# Nanobody swaps against a Pseudomonadota apoptosis inducing membrane protein

Target, the apoptosis inducing membrane protein or a domain of it: MAKYITLDTANDGNVHINTDQILYAETASSTAGDIYLSNGTHKLTVTGTGLTSGFAENVNTALVTAAETSWTNAAVAVSKDGGLVFTSIAIGTV

Starting nanobody, numbered sequentially along the chain: QVQLQESGGGLVQAGGSLRLSCAASGSIDRSYAMGWYRQAPGKQRELVAVIFLSRTYYADSVKGRFTISRDNAKNTVYLQMDSLRPEDTAVYYCNAQNLVRGGPSYWGQGTQVTVSS

Structure prediction before any mutation:
């Protein structure tokens, strides 16, 4: 069964991303975070605020949690712990 | 602390194969991305392959020829190198980084791979 992480964004709603398509995440700045995709060509850029307080860590934790879950539960919410705000998500080129 | 030890390098003819191993000491779990980098003389170190949670990425120059894999029970990551070319000649370095907690990358000392024509 496919597993997802979800990001609750102000502009794009609650976005579901299939974990099979994700390599891992990195924090780019306080207002931008990148989720690198497994194809090696594209990334998702998350626009927000407070992202240096744990964007990469929170996304990568959700990926580990999704991989460790023995349930058929397919979705793990990305935590906003640290005061993170997610505003929007756009696809880009690495 | 994590310490990484590469092995399996050597001299091989073009078209041949090698398998590199990187044994980790210390606690490596699913939170770590593990990878291989290489550095040829006079060039900057470049990413070859990375694995995180069974997901892999390869540099375009090695895609289809190299395969990264990981044995969590042995705390070991491998690089299977097939169809080797003289351009693959380099020192190959193992890397590990905790992507959940962050912190420093850990590097091995490197293993020489030399591909003769």
């Amino acid at each position: 069964m496919a597993k997802y992480i979800t990001l609750d964004t102000a502009n794009d709603g609650n976005v579901h991303i299939n974990t099979d398509q994700i390599l891992y995440a990195e924090t780019a700045s306080s207002t931008a975070g990148d989720i690198y995709l497994s194809n090696g060509t594209h990334k998702l850029t998350v626009t927000g605020t407070g992202l240096t307080s744990g964007f990469a860590e929170n996304v990568n934790t959700a990926l580990v949690t999704a991989a460790e879950t023995s349930w058929t539960n397919a979705a793990v919410a990305v935590s906003k712990d640290g005061g993170l705000v997610f505003t929007s998500i756009a696809i880009g080129t690495v | 602390q994590v310490q990484l030890q590469e092995s399996g390098g050597g001299l091989v003819q073009a078209g041949g194969s090698l398998r590199l191993s990187c044994a980790a000491s210390g606690s490596i779990d699913r939170s770590y991305a593990m990878g291989w980098y290489r550095q040829a003389p006079g060039k900057q170190r470049e990413l070859v392959a990375v694995i995180f949670l069974s997901r892999t990425y390869y540099a375009d120059s090695v895609k289809g020829r190299f395969t990264i894999s990981r044995d969590n029970a042995k705390n070991t990551v491998y690089l299977q190198m097939d169809s080797l070319r003289p351009e693959d000649t380099a020192v190959y370095y193992c890397n590990a980084q905790n992507l959940v907690r962050g912190g420093p990358s850990y590097w091995g000392q490197g293993t020489q791979v030399t591909v003769s024509s």

All structures and binding effects here are computed rather than measured.

## Candidate 1: R101P

Problem: The starting nanobody is the reference, the best design so far. Its CDR3 residue Arg101 only grazes the target's Glu57. What does proline do here?

Solution: Predicted binding is much weaker, and the swap is dropped. No reliable pose emerges. So faint a contact hardly explains the loss; proline may restrict the loop's shape.

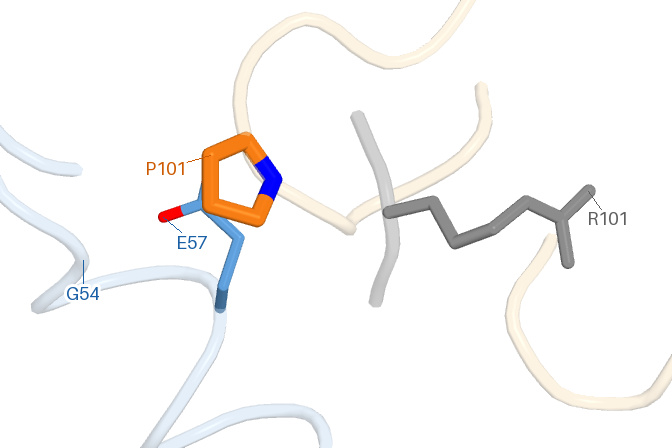
R101P overlaid on the earlier design's pose near target Gly54 and Glu57, with the old side chain gray, the new one orange and target residues blue. These views use one predicted model apiece and draw its polar contacts as dashes; the text goes by what most predictions agree on, which may be fewer bonds.

## Candidate 2: L99N

Problem: Leu99 in CDR3 rests against the target's Tyr24 and Asn60, and its backbone hydrogen-bonds to Asn60. Can asparagine take its place?

Solution: The result is a large predicted loss, so leucine stays. The complex cannot be modelled with confidence, but a polar amide is probably a poor substitute for leucine against an aromatic ring.

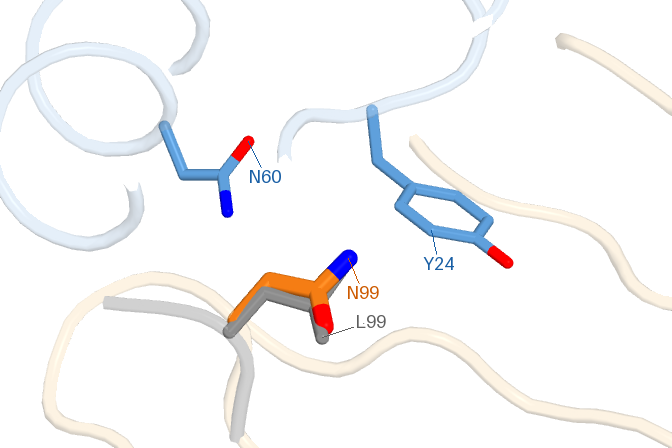
L99N beside target Tyr24 and Asn60.

## Candidate 3: R30N

Problem: Arg30 in CDR1 lies against Ala67 and Glu68 on a target helix. How does the shorter, neutral asparagine compare?

Solution: Predicted binding is stronger, and this candidate becomes the reference. Asn30 hydrogen-bonds to Glu68, while the binder's Phe52 gains contact with target Val64. Arginine forms no salt bridge here, so a directed hydrogen bond may be worth more than its charge.

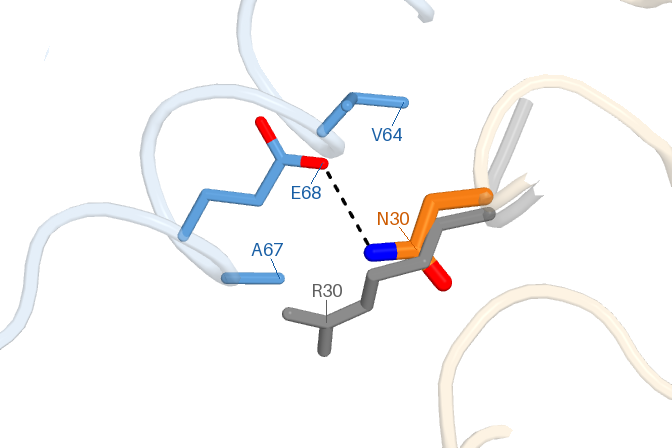
R30N with target Val64, Ala67 and Glu68.

## Candidate 4: G102K

Problem: Gly102 in CDR3 barely reaches the target's Glu57. What follows from giving it a lysine side chain?

Solution: The swap is predicted to strengthen binding and joins the reference. Lys102 forms a salt bridge with Glu57, likely supplying the reach and complementary charge that glycine lacks.

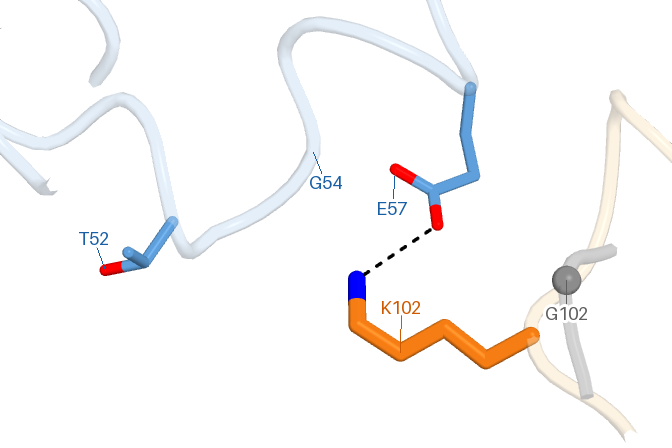
G102K near target Thr52, Gly54 and Glu57.

## Candidate 5: R55K

Problem: Arg55 in CDR2 hydrogen-bonds to the target's Thr19 side chain and the backbones of Thr19 and Ile22, and leans on Thr19 and Leu23. How does lysine fare?

Solution: It brings a predicted gain and is carried forward. Lys55 keeps the bond to the Thr19 backbone and lies against Asp20 and Leu23. Hydrogen bonds are lost, so the contacts do not readily explain the gain, though the slimmer side chain may fit better near acidic Asp20.

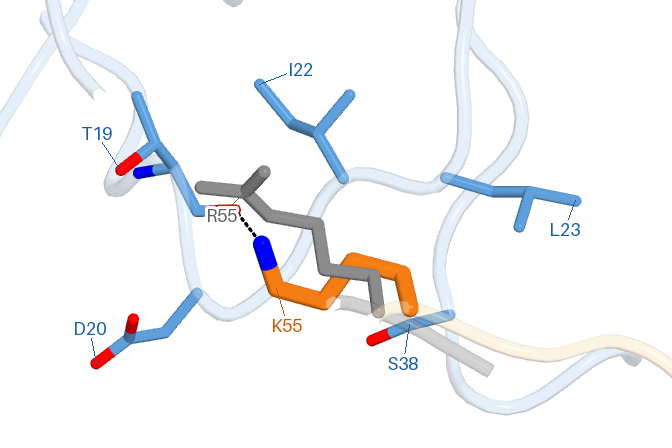
R55K among target Thr19, Asp20, Ile22, Leu23 and Ser38.

## Candidate 6: F52W

Problem: Phe52 in CDR2 sits against a hydrophobic patch formed by the target's Tyr24, Leu63 and Val64. What happens with a larger ring?

Solution: Tryptophan is predicted to weaken binding greatly, and Phe52 stays. Trp52 touches Leu23, Tyr24, Asn60 and Leu63 but misses Val64, and the binder's Tyr57 loses target Leu23 and Gly40. The extra bulk seems to displace neighboring packing.

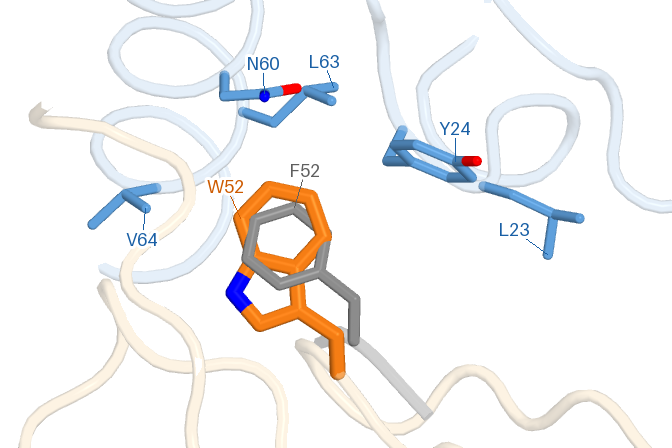
F52W with target Leu23, Tyr24, Asn60, Leu63 and Val64.

## Candidate 7: S31I

Problem: Ser31 in CDR1 just brushes the target's Val64. What is the effect of a hydrophobic isoleucine?

Solution: Predicted binding is weaker, so the reference stands. Ile31 does pack against Val64, which leaves the loss unexplained by contacts. It may be too bulky or too nonpolar for this spot.

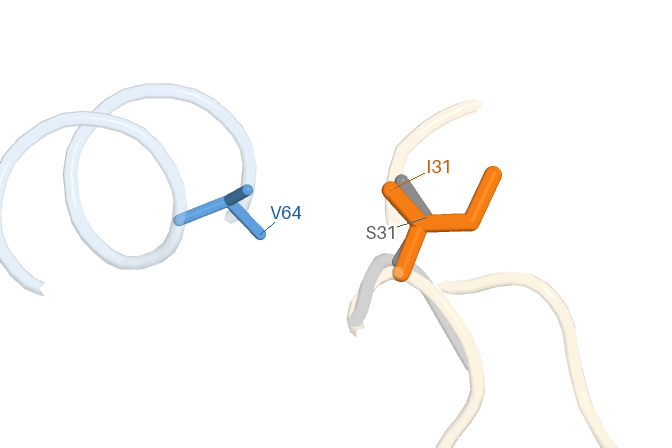
S31I next to target Val64.

## Candidate 8: L53P

Problem: Leu53 in CDR2 covers Leu63, Val64 and Ala67 along a target helix. How does proline perform?

Solution: This is a predicted loss and is set aside. Pro53 retains Leu63 and Val64 but not Ala67. The binder's Phe52 trades Val64 for Leu23, Ser54 meets Thr19, and Lys55 gives up Leu23 and its Thr19 hydrogen bond while touching Ser38. Proline probably both shortens the reach and reshapes the loop.

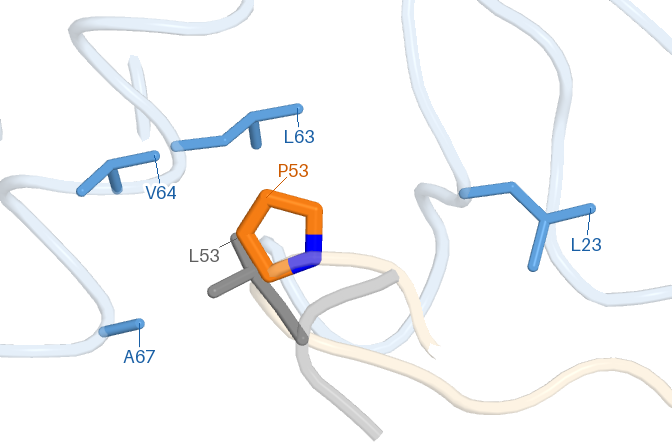
L53P with target Leu23, Leu63, Val64 and Ala67.

## Candidate 9: V100H

Problem: Val100 in CDR3 nestles against Asn60 and Thr61 on a target helix. Does histidine suit the position?

Solution: Predicted binding falls sharply, and valine is retained. There is no dependable pose to inspect, but a larger, polar ring may not fit so close to the helix.

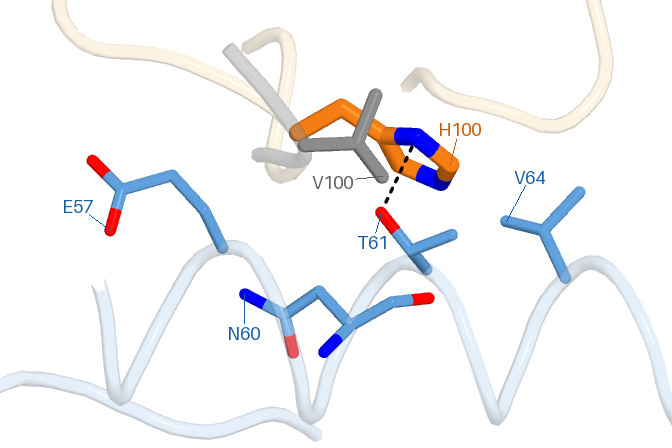
V100H near target Glu57, Asn60, Thr61 and Val64.

## Candidate 10: K102G

Problem: The reference's Lys102 makes a salt bridge with the target's Glu57. What does a return to glycine do?

Solution: The reversal is predicted to weaken binding, so lysine remains. Gly102 scarcely contacts Glu57, and the binder's Val100 loses target Asn60. This suggests that the salt bridge also steadies the neighboring part of CDR3.

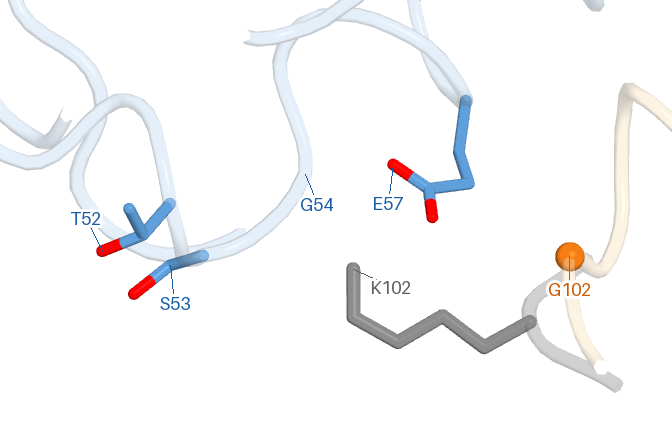
K102G beside target Thr52, Ser53, Gly54 and Glu57.

## Candidate 11: K102R

Problem: With Lys102 still paired with the target's Glu57, how does arginine compare?

Solution: Predicted binding is essentially unchanged, and the reference keeps lysine. Arg102 preserves the salt bridge, packs against Glu57 and hydrogen-bonds to the backbone of target Thr52. A positive charge within reach of Glu57 appears to be what matters.

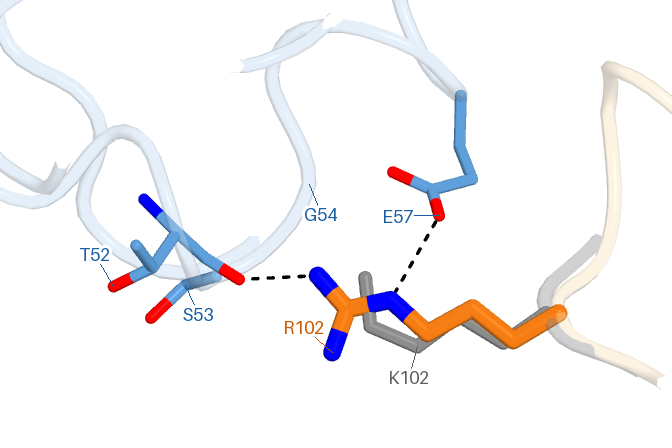
K102R beside target Thr52, Ser53, Gly54 and Glu57.

## Candidate 12: S31T

Problem: Ser31 has only a glancing contact with the target's Val64. What does threonine, one methyl group larger, change?

Solution: The prediction is about level, and serine stays. Thr31 packs against Val64, as isoleucine does, yet neither gives a gain. That contact seems worth little, while a small hydroxyl-bearing side chain is tolerated.

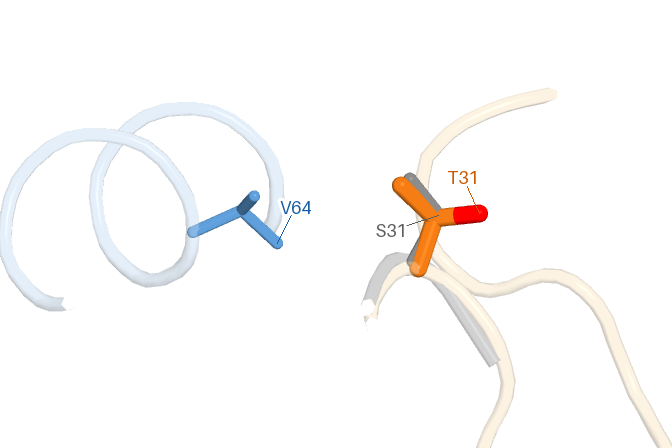
S31T next to target Val64.

## Candidate 13: L99N

Problem: The reference now carries R30N, G102K and R55K, and Leu99 still contacts the target's Tyr24 and Asn60. How does asparagine do in this setting?

Solution: It gives a predicted loss, milder than before, and is not kept. Asn99 holds the backbone hydrogen bond and packing with Asn60 but loses Tyr24, pointing to that ring as leucine's important partner.

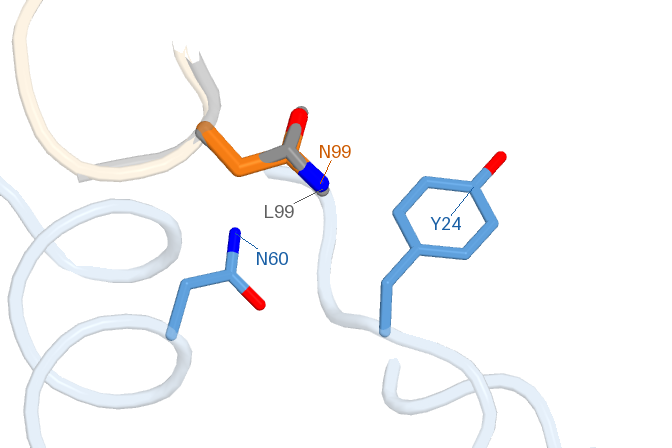
L99N with target Tyr24 and Asn60.

## Candidate 14: Q97R

Problem: Gln97 in CDR3 has no persistent contact with the target. What does arginine do here?

Solution: Predicted binding is stronger, making this candidate the new reference. Arg97 forms a salt bridge with Glu26 on a target strand. Its length and charge likely let it engage an acidic group that glutamine leaves unpaired.

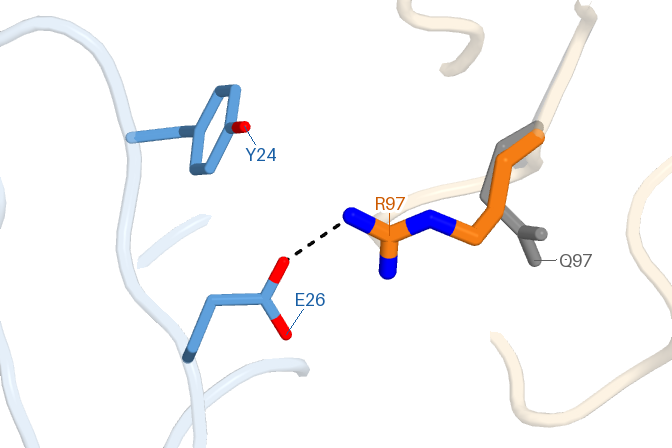
Q97R near target Tyr24 and Glu26.

## Candidate 15: L53P

Problem: With Arg97 in the binder, Leu53 still spans the target's Leu63, Val64 and Ala67. What does proline do now?

Solution: The swap is again predicted to weaken binding and is discarded. Pro53 keeps Leu63 and Val64 but misses Ala67. The binder's Phe52, Ser54 and Lys55 pick up Leu23, Thr19 and Ser38 respectively, but Phe52 loses Leu63 and Val64, and Val50 loses Tyr24. CDR2 appears to shift away from its hydrophobic patch.

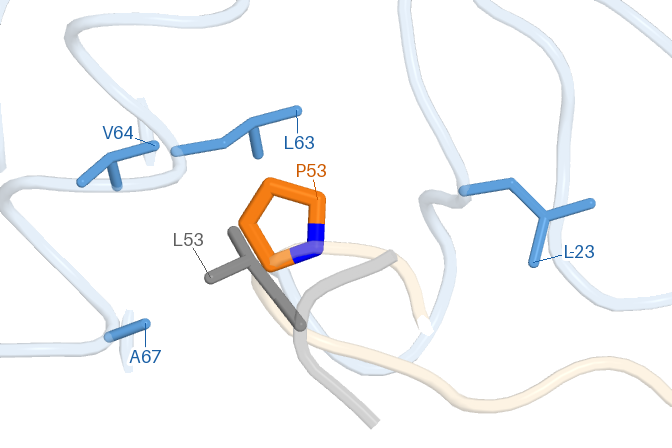
L53P among target Leu23, Leu63, Val64 and Ala67.

## Candidate 16: L99P

Problem: Leu99 packs against the target's Tyr24 and Asn60, with a backbone hydrogen bond to Asn60. Can proline, nonpolar but compact, fill the role?

Solution: A large predicted loss leaves the reference as it is. Pro99 keeps the hydrogen bond and packing with Asn60 but, like asparagine, loses Tyr24. The binder's Ala33 now touches Tyr24 and Arg97 hydrogen-bonds to it, while Val50 moves from Tyr24 to Leu23 and Phe52 loses Leu63 and Val64. Leucine's reach to Tyr24 probably helps hold the surrounding packing in place.

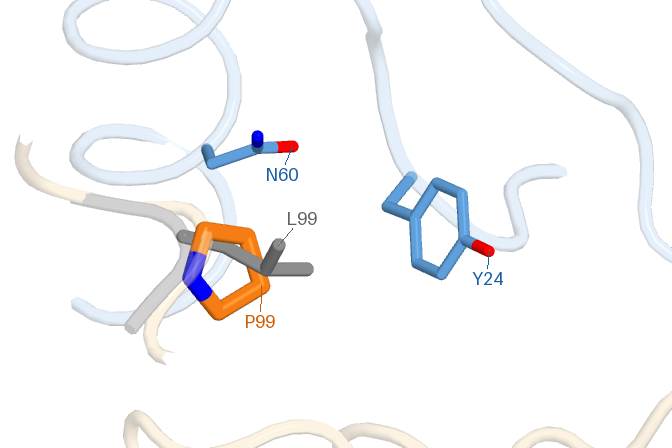
L99P beside target Tyr24 and Asn60.

## The resulting design

Candidate 14 is the best overall, combining R30N, R55K, Q97R and G102K. Its predicted binding is much stronger than the starting nanobody's, and its interface is modelled with confidence.

Final sequence: QVQLQESGGGLVQAGGSLRLSCAASGSIDNSYAMGWYRQAPGKQRELVAVIFLSKTYYADSVKGRFTISRDNAKNTVYLQMDSLRPEDTAVYYCNARNLVRKGPSYWGQGTQVTVSS

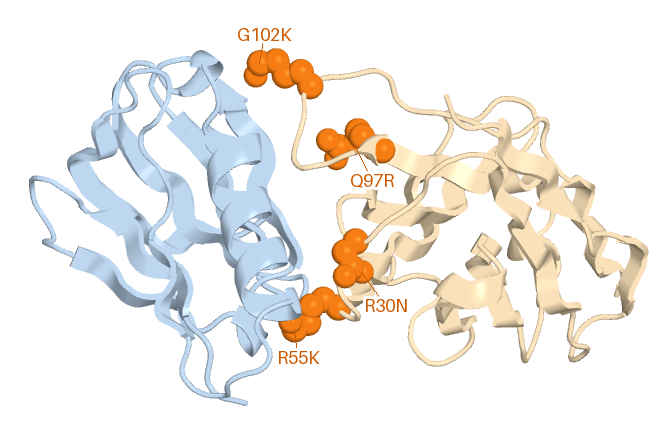
The whole final complex, with the target pale blue, the binder pale orange and the side chains that differ from the start as orange spheres.

## What this target wants from a binder

The predictions favor a closely fitted hydrophobic center. The binder's Phe52 and Leu53 together cover target Tyr24, Leu63, Val64 and Ala67, Leu99 bridges Tyr24 and Asn60, and a compact Val100 sits on Asn60 and Thr61. The binder's Val50 and Tyr57, never swapped, add packing on Tyr24 and on Leu23 and Gly40, respectively.

Around that center, they favor polar partners for the target's acidic residues. On the binder, that means arginine at 97 for Glu26, lysine or arginine at 102 for Glu57, asparagine at 30 for Glu68, and lysine at 55 beside Thr19 and Asp20. Serine or threonine serves at 31.

They disfavor proline at binder positions 53, 99 and 101, asparagine at 99, glycine at 102, and added bulk such as isoleucine at 31, tryptophan at 52 or histidine at 100. A new contact is no assurance of a predicted gain, especially when existing packing is lost along the way.